Designing a minibinder against a Bradyrhizobium AMP-binding protein

The target is an AMP-binding protein from an unclassified Bradyrhizobium, possibly just one domain of it.

Target sequence: MQAGDSSAAGQPVWPQAAERFPPADRILSTILTRQAARYGDRTLLICGETRWSYAETAGIAAASAARLMRSGIRTGDRVALMCSNRPEFLEVYLGCAWMGAICVPINTALRGIQLSHILRNSTPKLLVIEAPFMAAITTLEREVAPPDLIWRIGEGTDAPSVPGSIAPLPALGEGVQPAPVRPGDTVAILYTSGTTGPSKGVCCPQAQMFWWGVYSARALGIVEATCCSRRCRCFTPMR

Starting binder: DDDDDIVLVFDYDEDDDGDRYDFIGLDEKDKKEAKEYYKEASKEDKKKNKKSVSSLQSFLIMLLLFLLYAALIFRD

Co-folded model of the target and the binder:
């Protein structure tokens, strides 16, 4: 059943999303490049004092991809990310999506056997970890080692003894062109708490993240409640 | 400014006890039915469950990514 019948005012958001991004274009880099070209310096996100425009975000994705590649990360490699919801979280995710690496976000509270399971199951080439959580590395089971390459987000003096190396998150530099990934290629592995047994790694394709964005917008009522920060009770005309 | 801008605003170190929600979507054909199933299961888990702050943080991580895509997709 089609919702809304057309692009008139009050139309639900999902038909417009499907028209704007055909199946082949449901890839982070394609979406971001297109939206950056269209909206430029308009604000995409704010976190505390950090503000990214659409254009800045595309540049950040490209530069983050480049720093991953310079460190030896290739398409298909997993990059574990143990980091709170801060801009650097998105930097790493966007870089992975841009170059075709697979981001493995890890709940920052996990330790010991649960953390060991994720590292063993996902076999990441790089662990990006926020400084306050660095001690979690010492809790790994004896048979599990962290990746040889570890990047630290934020300031900290605690450096556990590891076989490989720990370095600060490298600065962003020049970007690279996006990798030729497909909508069906995995961009993230999301581990769930599972109601029984160990956590499960769910491989999420590029296109699935697109649809999760669509579903999230619908759940927030973006078509009818997009003015919650501006106009809370409007069913606005089309814009 | 009266534009219908959609901007993702987020902060970290959230300490609210929120809903527990797990995404299990291996097959996109079944995604809609899986979503309904998890809504029902989540209601029962909320009723019984006061146990894990770690589940909230997993949810917030996933939510951040999904909201990023929403902001990207639904700017007109």
């Amino acid at each position: 059943m089609q919702a809304g019948d057309s692009s008139a005012a009050g139309q639900p958001v999902w038909p417009q999303a499907a028209e704007r991004f055909p199946p082949a274009d449901r890839i982070l880099s394609t979406i971001l490049t297109r939206q950056a070209a269209r909206y430029g310096d308009r604000t995409l996100l704010i976190c505390g004092e950090t503000r990214w425009s659409y254009a800045e975000t595309a540049g950040i994705a490209a530069a983050s991809a480049a720093r991953l590649m310079r460190s030896g990360i290739r398409t298909g490699d997993r990059v574990a990310l143990m980091c709170s919801n801060r801009p650097e979280f998105l930097e790493v995710y966007l870089g992975c999506a841009w170059m075709g690496a697979i981001c493995v976000p890890i709940n920052t509270a996990l330790r010991g056997i649960q953390l060991s399971h994720i590292l063993r199951n996902s076999t990441p080439k790089l662990l990006v970890i926020e400084a306050p959580f660095m001690a979690a590395i010492t809790t790994l089971e004896r048979e599990v080692a962290p990746p040889d390459l570890i990047w630290r987000i934020g300031e900290g003096t605690d450096a556990p003894s590891v076989p490989g190396s720990i370095a600060p998150l490298p600065a962003l530099g020049e970007g690279v062109q996006p990798a030729p990934v497909r909508p069906g290629d995995t961009v993230a592995i999301l581990y769930t708490s599972g109601t029984t047994g160990p956590s499960k790694g769910v491989c999420c394709p590029q296109a699935q993240m697109f649809w999760w964005g669509v579903y999230s917008a619908r759940a927030l009522g973006i078509v009818e409640a997009t003015c919650c920060s501006r106009r809370c009770r409007c069913f606005t005309p089309m814009r | 400014d009266d534009d219908d801008d959609i901007v993702l605003v987020f902060d970290y170190d959230e300490d609210d006890d929120g809903d527990r929600y797990d995404f299990i979507g291996l097959d996109e054909k079944d995604k809609k039915e899986a979503k309904e199933y998890y809504k029902e299961a989540s209601k029962e888990d909320k009723k019984k469950n006061k146990k894990s702050v770690s589940s909230l943080q997993s949810f917030l991580i996933m939510l951040l990514l999904f909201l990023l895509y929403a902001a990207l997709i639904f700017r007109d």

All structures and binding effects here are computed rather than measured, and may be mistaken.

1. Binder I6 touches target I222, L8 pairs its backbone with target L44 and I46, F66 meets target M209 and W212, and F74 lies against target V13, A17, V214 and A217. What does I6A/L8A/F66M/F74H do to the starting design? Prediction: Binding is expected to weaken, and the start remains the running best. No reliable pose emerges. Each mutation shrinks a hydrophobic side chain or makes it more polar, so lost nonpolar contact is a plausible cause.

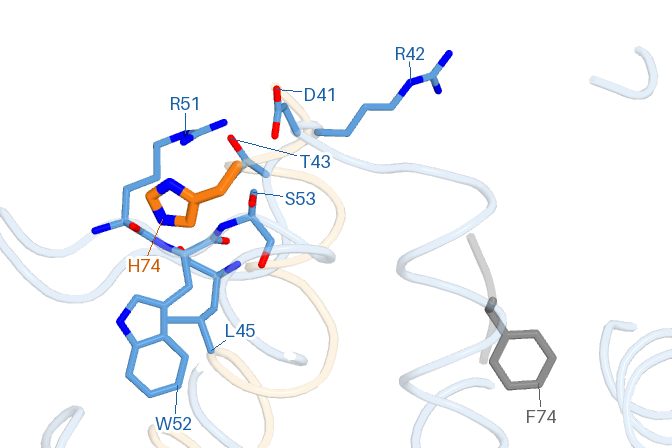
F74H, overlaid on the earlier pose near target R42, T43 and L45, with the old side chain gray, the new one orange and target residues blue. Throughout, dashed lines are the polar contacts of just the one model drawn; the text goes by what most predictions agree on, which may be fewer bonds.

2. Binder S54 and Q57 hydrogen-bond to target N107 and T108 respectively, while R75 lies against target Y39, R42 and Y54. How does S54L/Q57L/R75Q fare? Prediction: The set is predicted to be deleterious and is dropped. Its placement is uncertain. Leucine cannot make Q57's side-chain hydrogen bond, which may matter, but no mutation is tested alone.

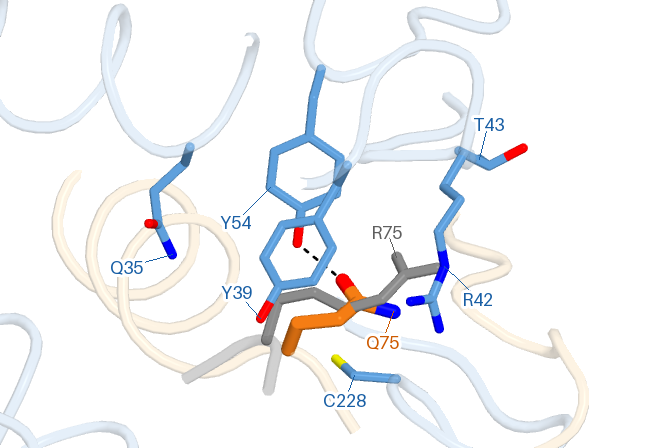
R75Q with target Y39, R42 and Y54.

3. Binder D22 has no lasting target contact, and A71 hydrogen-bonds through its backbone to target Y54. What follows from D22S/A71V? Prediction: Computed binding is about unchanged, so the start is kept. The binder shifts: V71 touches target L44 in place of the bond to Y54, and binder I73 reaches target A17. These gains and losses may cancel.

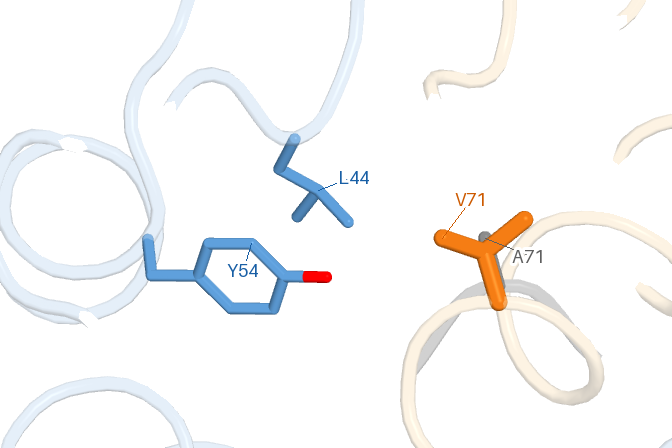
A71V with target L44 and Y54.

4. Binder S54 bonds through its backbone to target N107, and F66 rests against target M209 and W212. What is the effect of S54I/F66I? Prediction: The design is predicted to bind more weakly and is set aside, with no dependable pose. Both replacements of F66 remove an aromatic ring beside a target tryptophan, a possible cost, though each comes with other mutations.

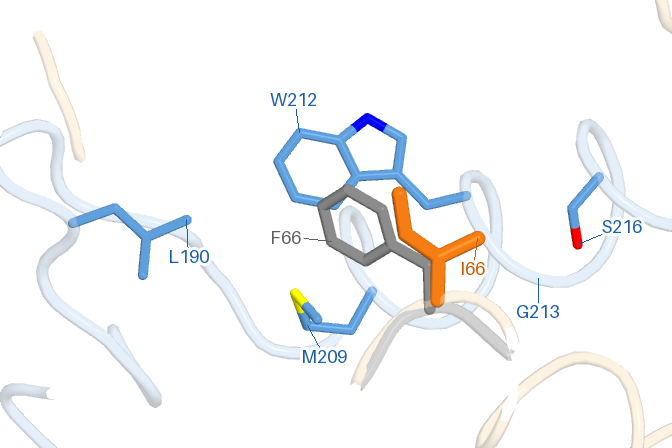
F66I with target M209 and W212.

5. Binder D5 forms a salt bridge with target R42, I61 touches target F89 and P105, and L64 meets target N85, F89 and L90. Does D5W/I61R/L64Y help or hurt? Prediction: Computed binding goes down, and the start stays. The model cannot settle on a pose. Losing the salt bridge, bringing a charge to a nonpolar patch and crowding position 64 could each contribute.

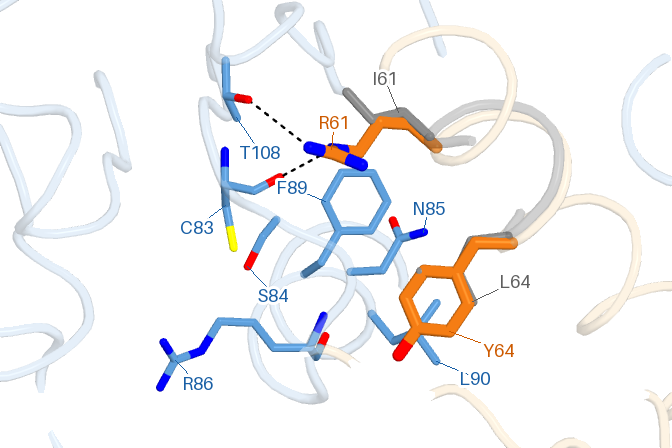
I61R/L64Y with target N85, F89 and L90.

6. In the binder's first strand, F10 pairs with target I46 and touches target C47, N85, R86 and L90, while D11 grazes target C47 and N85. Binder K50 has no steady partner, and R75 sits near the like charge of target R42. What about F10I/D11G/K50R/R75K? Prediction: Predicted binding is much stronger, and this becomes the running best. I10 keeps the backbone pairing and trades target L90 for L45. G11 and R50 add no contacts, and K75 stays near target R42. As the pose shifts, binder R20 gains a hydrogen bond to target S84 and a salt bridge to target E130, and binder D22 reaches S84, though a few contacts with target N85 and F89 go. Isoleucine suits strands and may help reseat this one, but the credit belongs to the set.

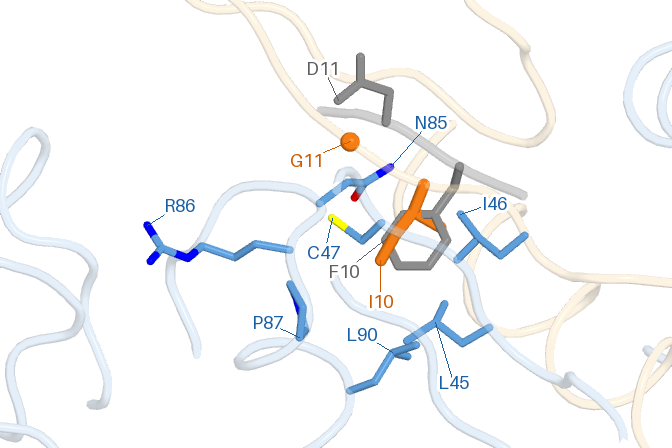
F10I/D11G with target L45, I46, C47, N85 and R86.

7. Binder S54 hydrogen-bonds to target N107, A70 lies against target G213, and L72 touches target I31, L44 and Y54. How does S54I/A70V/L72I compare with the running best? Prediction: It is expected to reduce affinity sharply and is discarded. No trustworthy pose results. Alanine against a glycine suggests a close approach of two helices, which valine could obstruct.

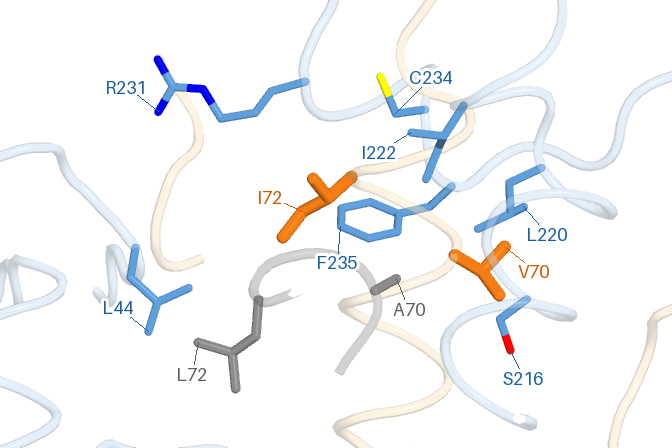
L72I/A70V, overlaid on the earlier pose near target L44, S216, L220 and I222.

8. Binder L8 pairs with the target strand and touches target L45, L72 meets target I31, L44 and Y54, and I73 contacts target F21, F210 and V214. What does L8I/L72E/I73V do? Prediction: Computed binding falls steeply, so the running best stands. The binder's position is unresolved. Placing glutamate among nonpolar residues is a likely cost, although the other two mutations may share the blame.

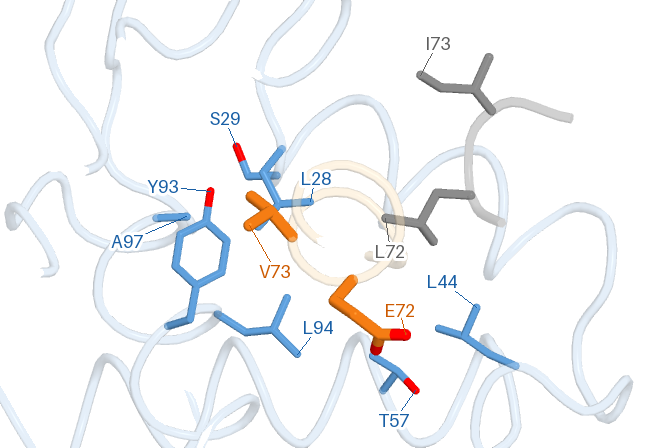
L72E/I73V, overlaid on the earlier pose near target L28, L44, Y93 and L94.

9. In the binder's second strand, D22 now touches target S84 and N85, and both D22 and F23 hydrogen-bond to N85. Binder S54 bonds to target N107. What comes of D22S/F23W/S54I? Prediction: The design is predicted to bind more tightly and becomes the running best. S22 and W23 keep the bonds to target N85, while I54 merely brushes target S193. Binder V9 and E28 gain contact with target I46, and K75 bonds to the backbone of target T43, while binder M62 and I73 lose some contacts. The mutated residues' own contacts do not explain the gain. S54I is evidently tolerated here, which points suspicion toward its partners in designs 4 and 7.

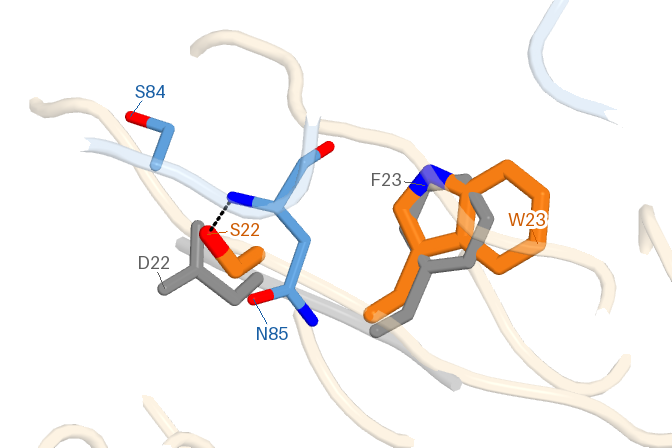
D22S/F23W with target S84 and N85.

10. Binder D1 has no steady partner, while Y38 skims target C234, L63 skims target F235, and D76 skims target Y39 and R42. What is the effect of D1E/Y38F/L63M/D76L? Prediction: The set is predicted to be neutral and is not carried forward. L76 touches target C227 and bonds through its backbone to target R42, and the others make no lasting contact. These positions seem peripheral.

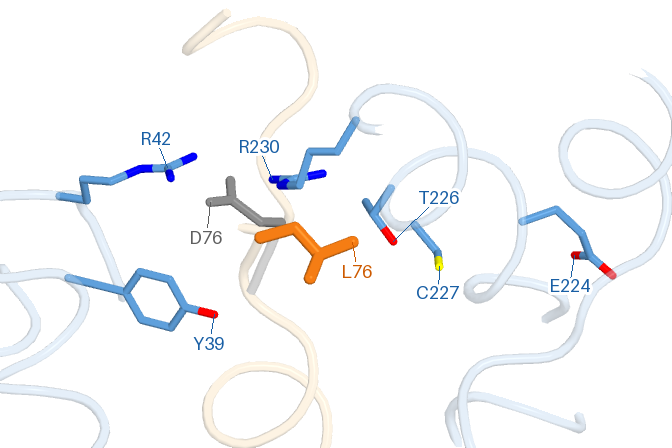
D76L with target Y39, R42 and C227.

11. Binder R20 forms a salt bridge with target E130 and touches target P132, near the like charge of target R86. Binder A70 faces target G213. How does R20I/A70V fare? Prediction: Predicted binding is far weaker, and the pair is dropped. No clear pose is found. Isoleucine cannot make the salt bridge, but crowding by V70 could equally be responsible.

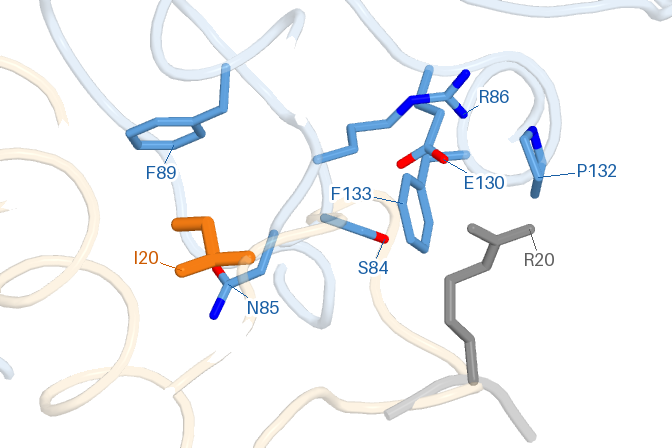
R20I, overlaid on the earlier pose near target R86, E130 and P132.

12. Binder I6 lightly touches target T43, Y54 and I222, L67 grazes target S216 and L220, and I73 rests on target F210 and V214. What follows from I6L/L67F/I73L? Prediction: A large drop in affinity is expected, leaving the running best unchanged. L6 has no steady contact, F67 meets target S216, and L73 lies against target F21, F210 and G213. The pose shifts, separating binder V9 from target I46 and breaking binder S22's bond to target N85. Altered shapes along the helix may pull the strands out of place.

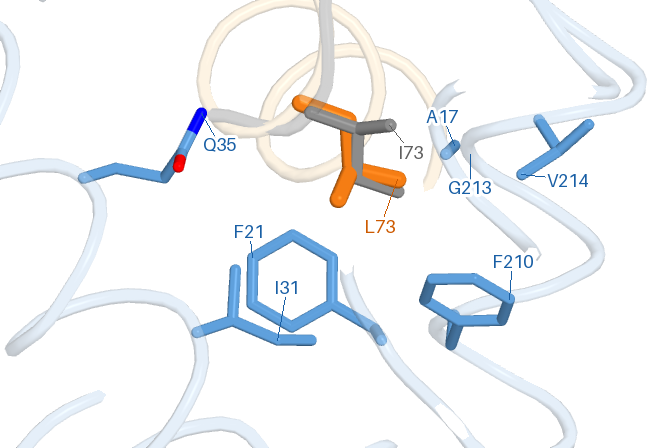
I73L with target F21, F210, G213 and V214.

13. Binder S55 hydrogen-bonds to target N107, and L72 touches target L44 and Y54 while its backbone bonds to target Q35. What does S55K/L72I do? Prediction: The pair is predicted to be beneficial and gives the new running best. K55 only grazes target S193. I72 keeps the backbone bond and now nestles against target I31, L32 and Q35. Binder L68 gains target L90, I73 bonds to target Q35, and R50 bonds to the backbone of target A109. A better seat for the helix end may be the reason, though neither mutation is isolated. With S54I and L72I both now accepted, A70V is the main suspect in design 7.

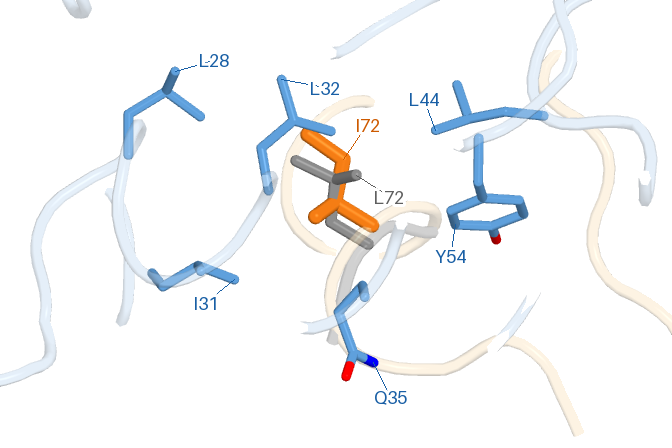
L72I with target I31, L32, Q35, L44 and Y54.

14. Binder D19 has no steady target contact, while I73 touches target F210 and bonds through its backbone to target Q35. How does D19N/I73L compare? Prediction: Computed binding goes down markedly, and the design is not kept. N19 makes no lasting contact. L73 adds target F21 and I31, but binder I72 loses I31 and binder F74 loses target V223. Leucine may displace its neighbors, and designs 8 and 12 also fit a preference for isoleucine here, though D19N cannot be excluded.

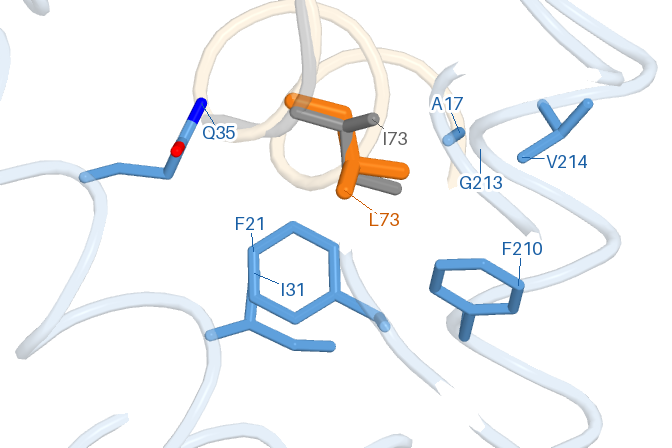
I73L with target F21, I31, Q35 and F210.

15. Binder L56 brushes target R239, and A70 sits against target G213 and A217. What comes of L56E/A70R? Prediction: The design is predicted to bind much more weakly and is dropped. Its pose is undetermined. Glutamate might complement target R239, but a long, charged arginine probably cannot fit the space alanine occupies.

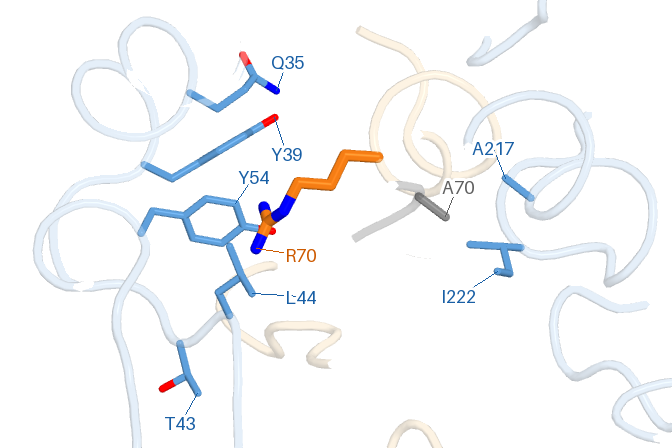
A70R, overlaid on the earlier pose near target Y54, A217 and I222.

16. Binder L64 contacts target F89 and L90, and A70 contacts target G213 and A217. What is the effect of L64T/A70V? Prediction: These mutations are predicted to be strongly deleterious, and the running best holds. No convincing pose appears. Threonine offers less nonpolar surface and suits helices less well than leucine, which may add to crowding at position 70.

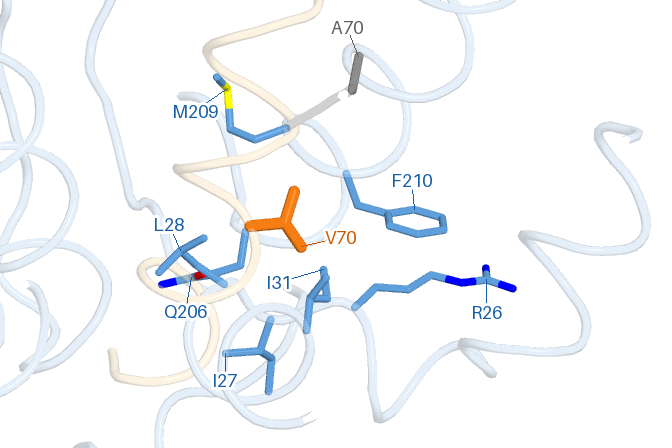
A70V, overlaid on the earlier pose near target L28, I31, M209 and F210.

17. Binder S58 hydrogen-bonds to target N107, and A70 lies against target G213 and A217. How does S58Q/A70V fare? Prediction: Predicted binding is much weaker, so the pair is discarded. Q58 gives up the hydrogen bond and only skims target N107 and nearby residues. V70 keeps alanine's partners, but the binder shifts, parting its R50 from target A109 and its F74 from target V223. Every design that enlarges A70 does far worse, suggesting a tight space, although that change is never made alone.

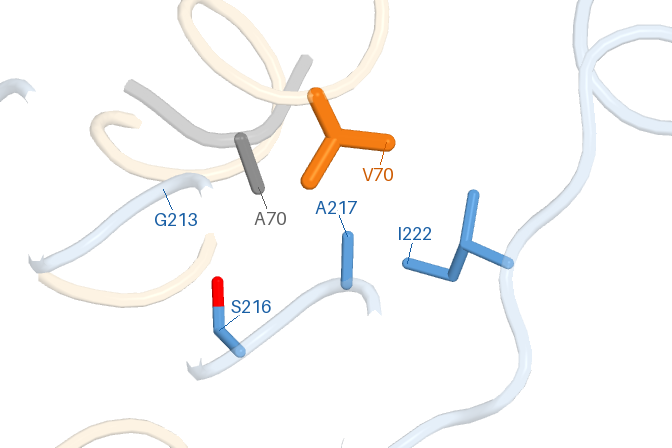
A70V with target G213, S216 and A217.

The best design overall is design 13, carrying F10I/D11G/D22S/F23W/K50R/S54I/S55K/L72I/R75K. It is predicted to bind far more tightly than the start, with a confidently modelled interface.

Final binder: DDDDDIVLVIGYDEDDDGDRYSWIGLDEKDKKEAKEYYKEASKEDKKKNRKSVIKLQSFLIMLLLFLLYAAIIFKD

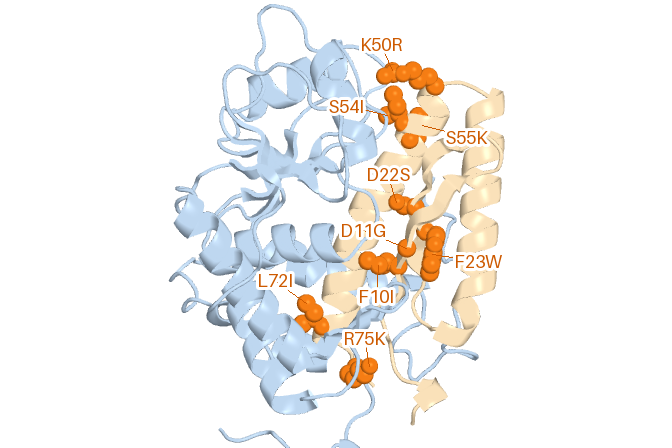
The final complex, with the target pale blue, the binder pale orange and side chains that differ from the start as orange spheres.

The predictions favor a binder that pairs a strand with target L44 and I46 and lays a hydrophobic helix across the target. In the strand, they favor L8 and I10 against target L45. In the helix, they favor aliphatic I61, L64, L65 and L68 along target P105, F89, L90 and Y93, aromatic F66 and Y69 around target M209, and a small A70 against target G213 and A217. At the helix end, they favor I72 on target I31 and L32, I73 on target F210, and F74 near target V214.

Polar contacts complete the modelled interface: binder D5 with target R42, R20 with target E130, S22 with target N85, and S58 with target N107. The predictions argue against enlarging binder position 70, swapping I73 for leucine or valine, putting charge at 61 or 72, and removing the aromatic ring at 66. Since mutations always come in groups, each single-position preference is an inference.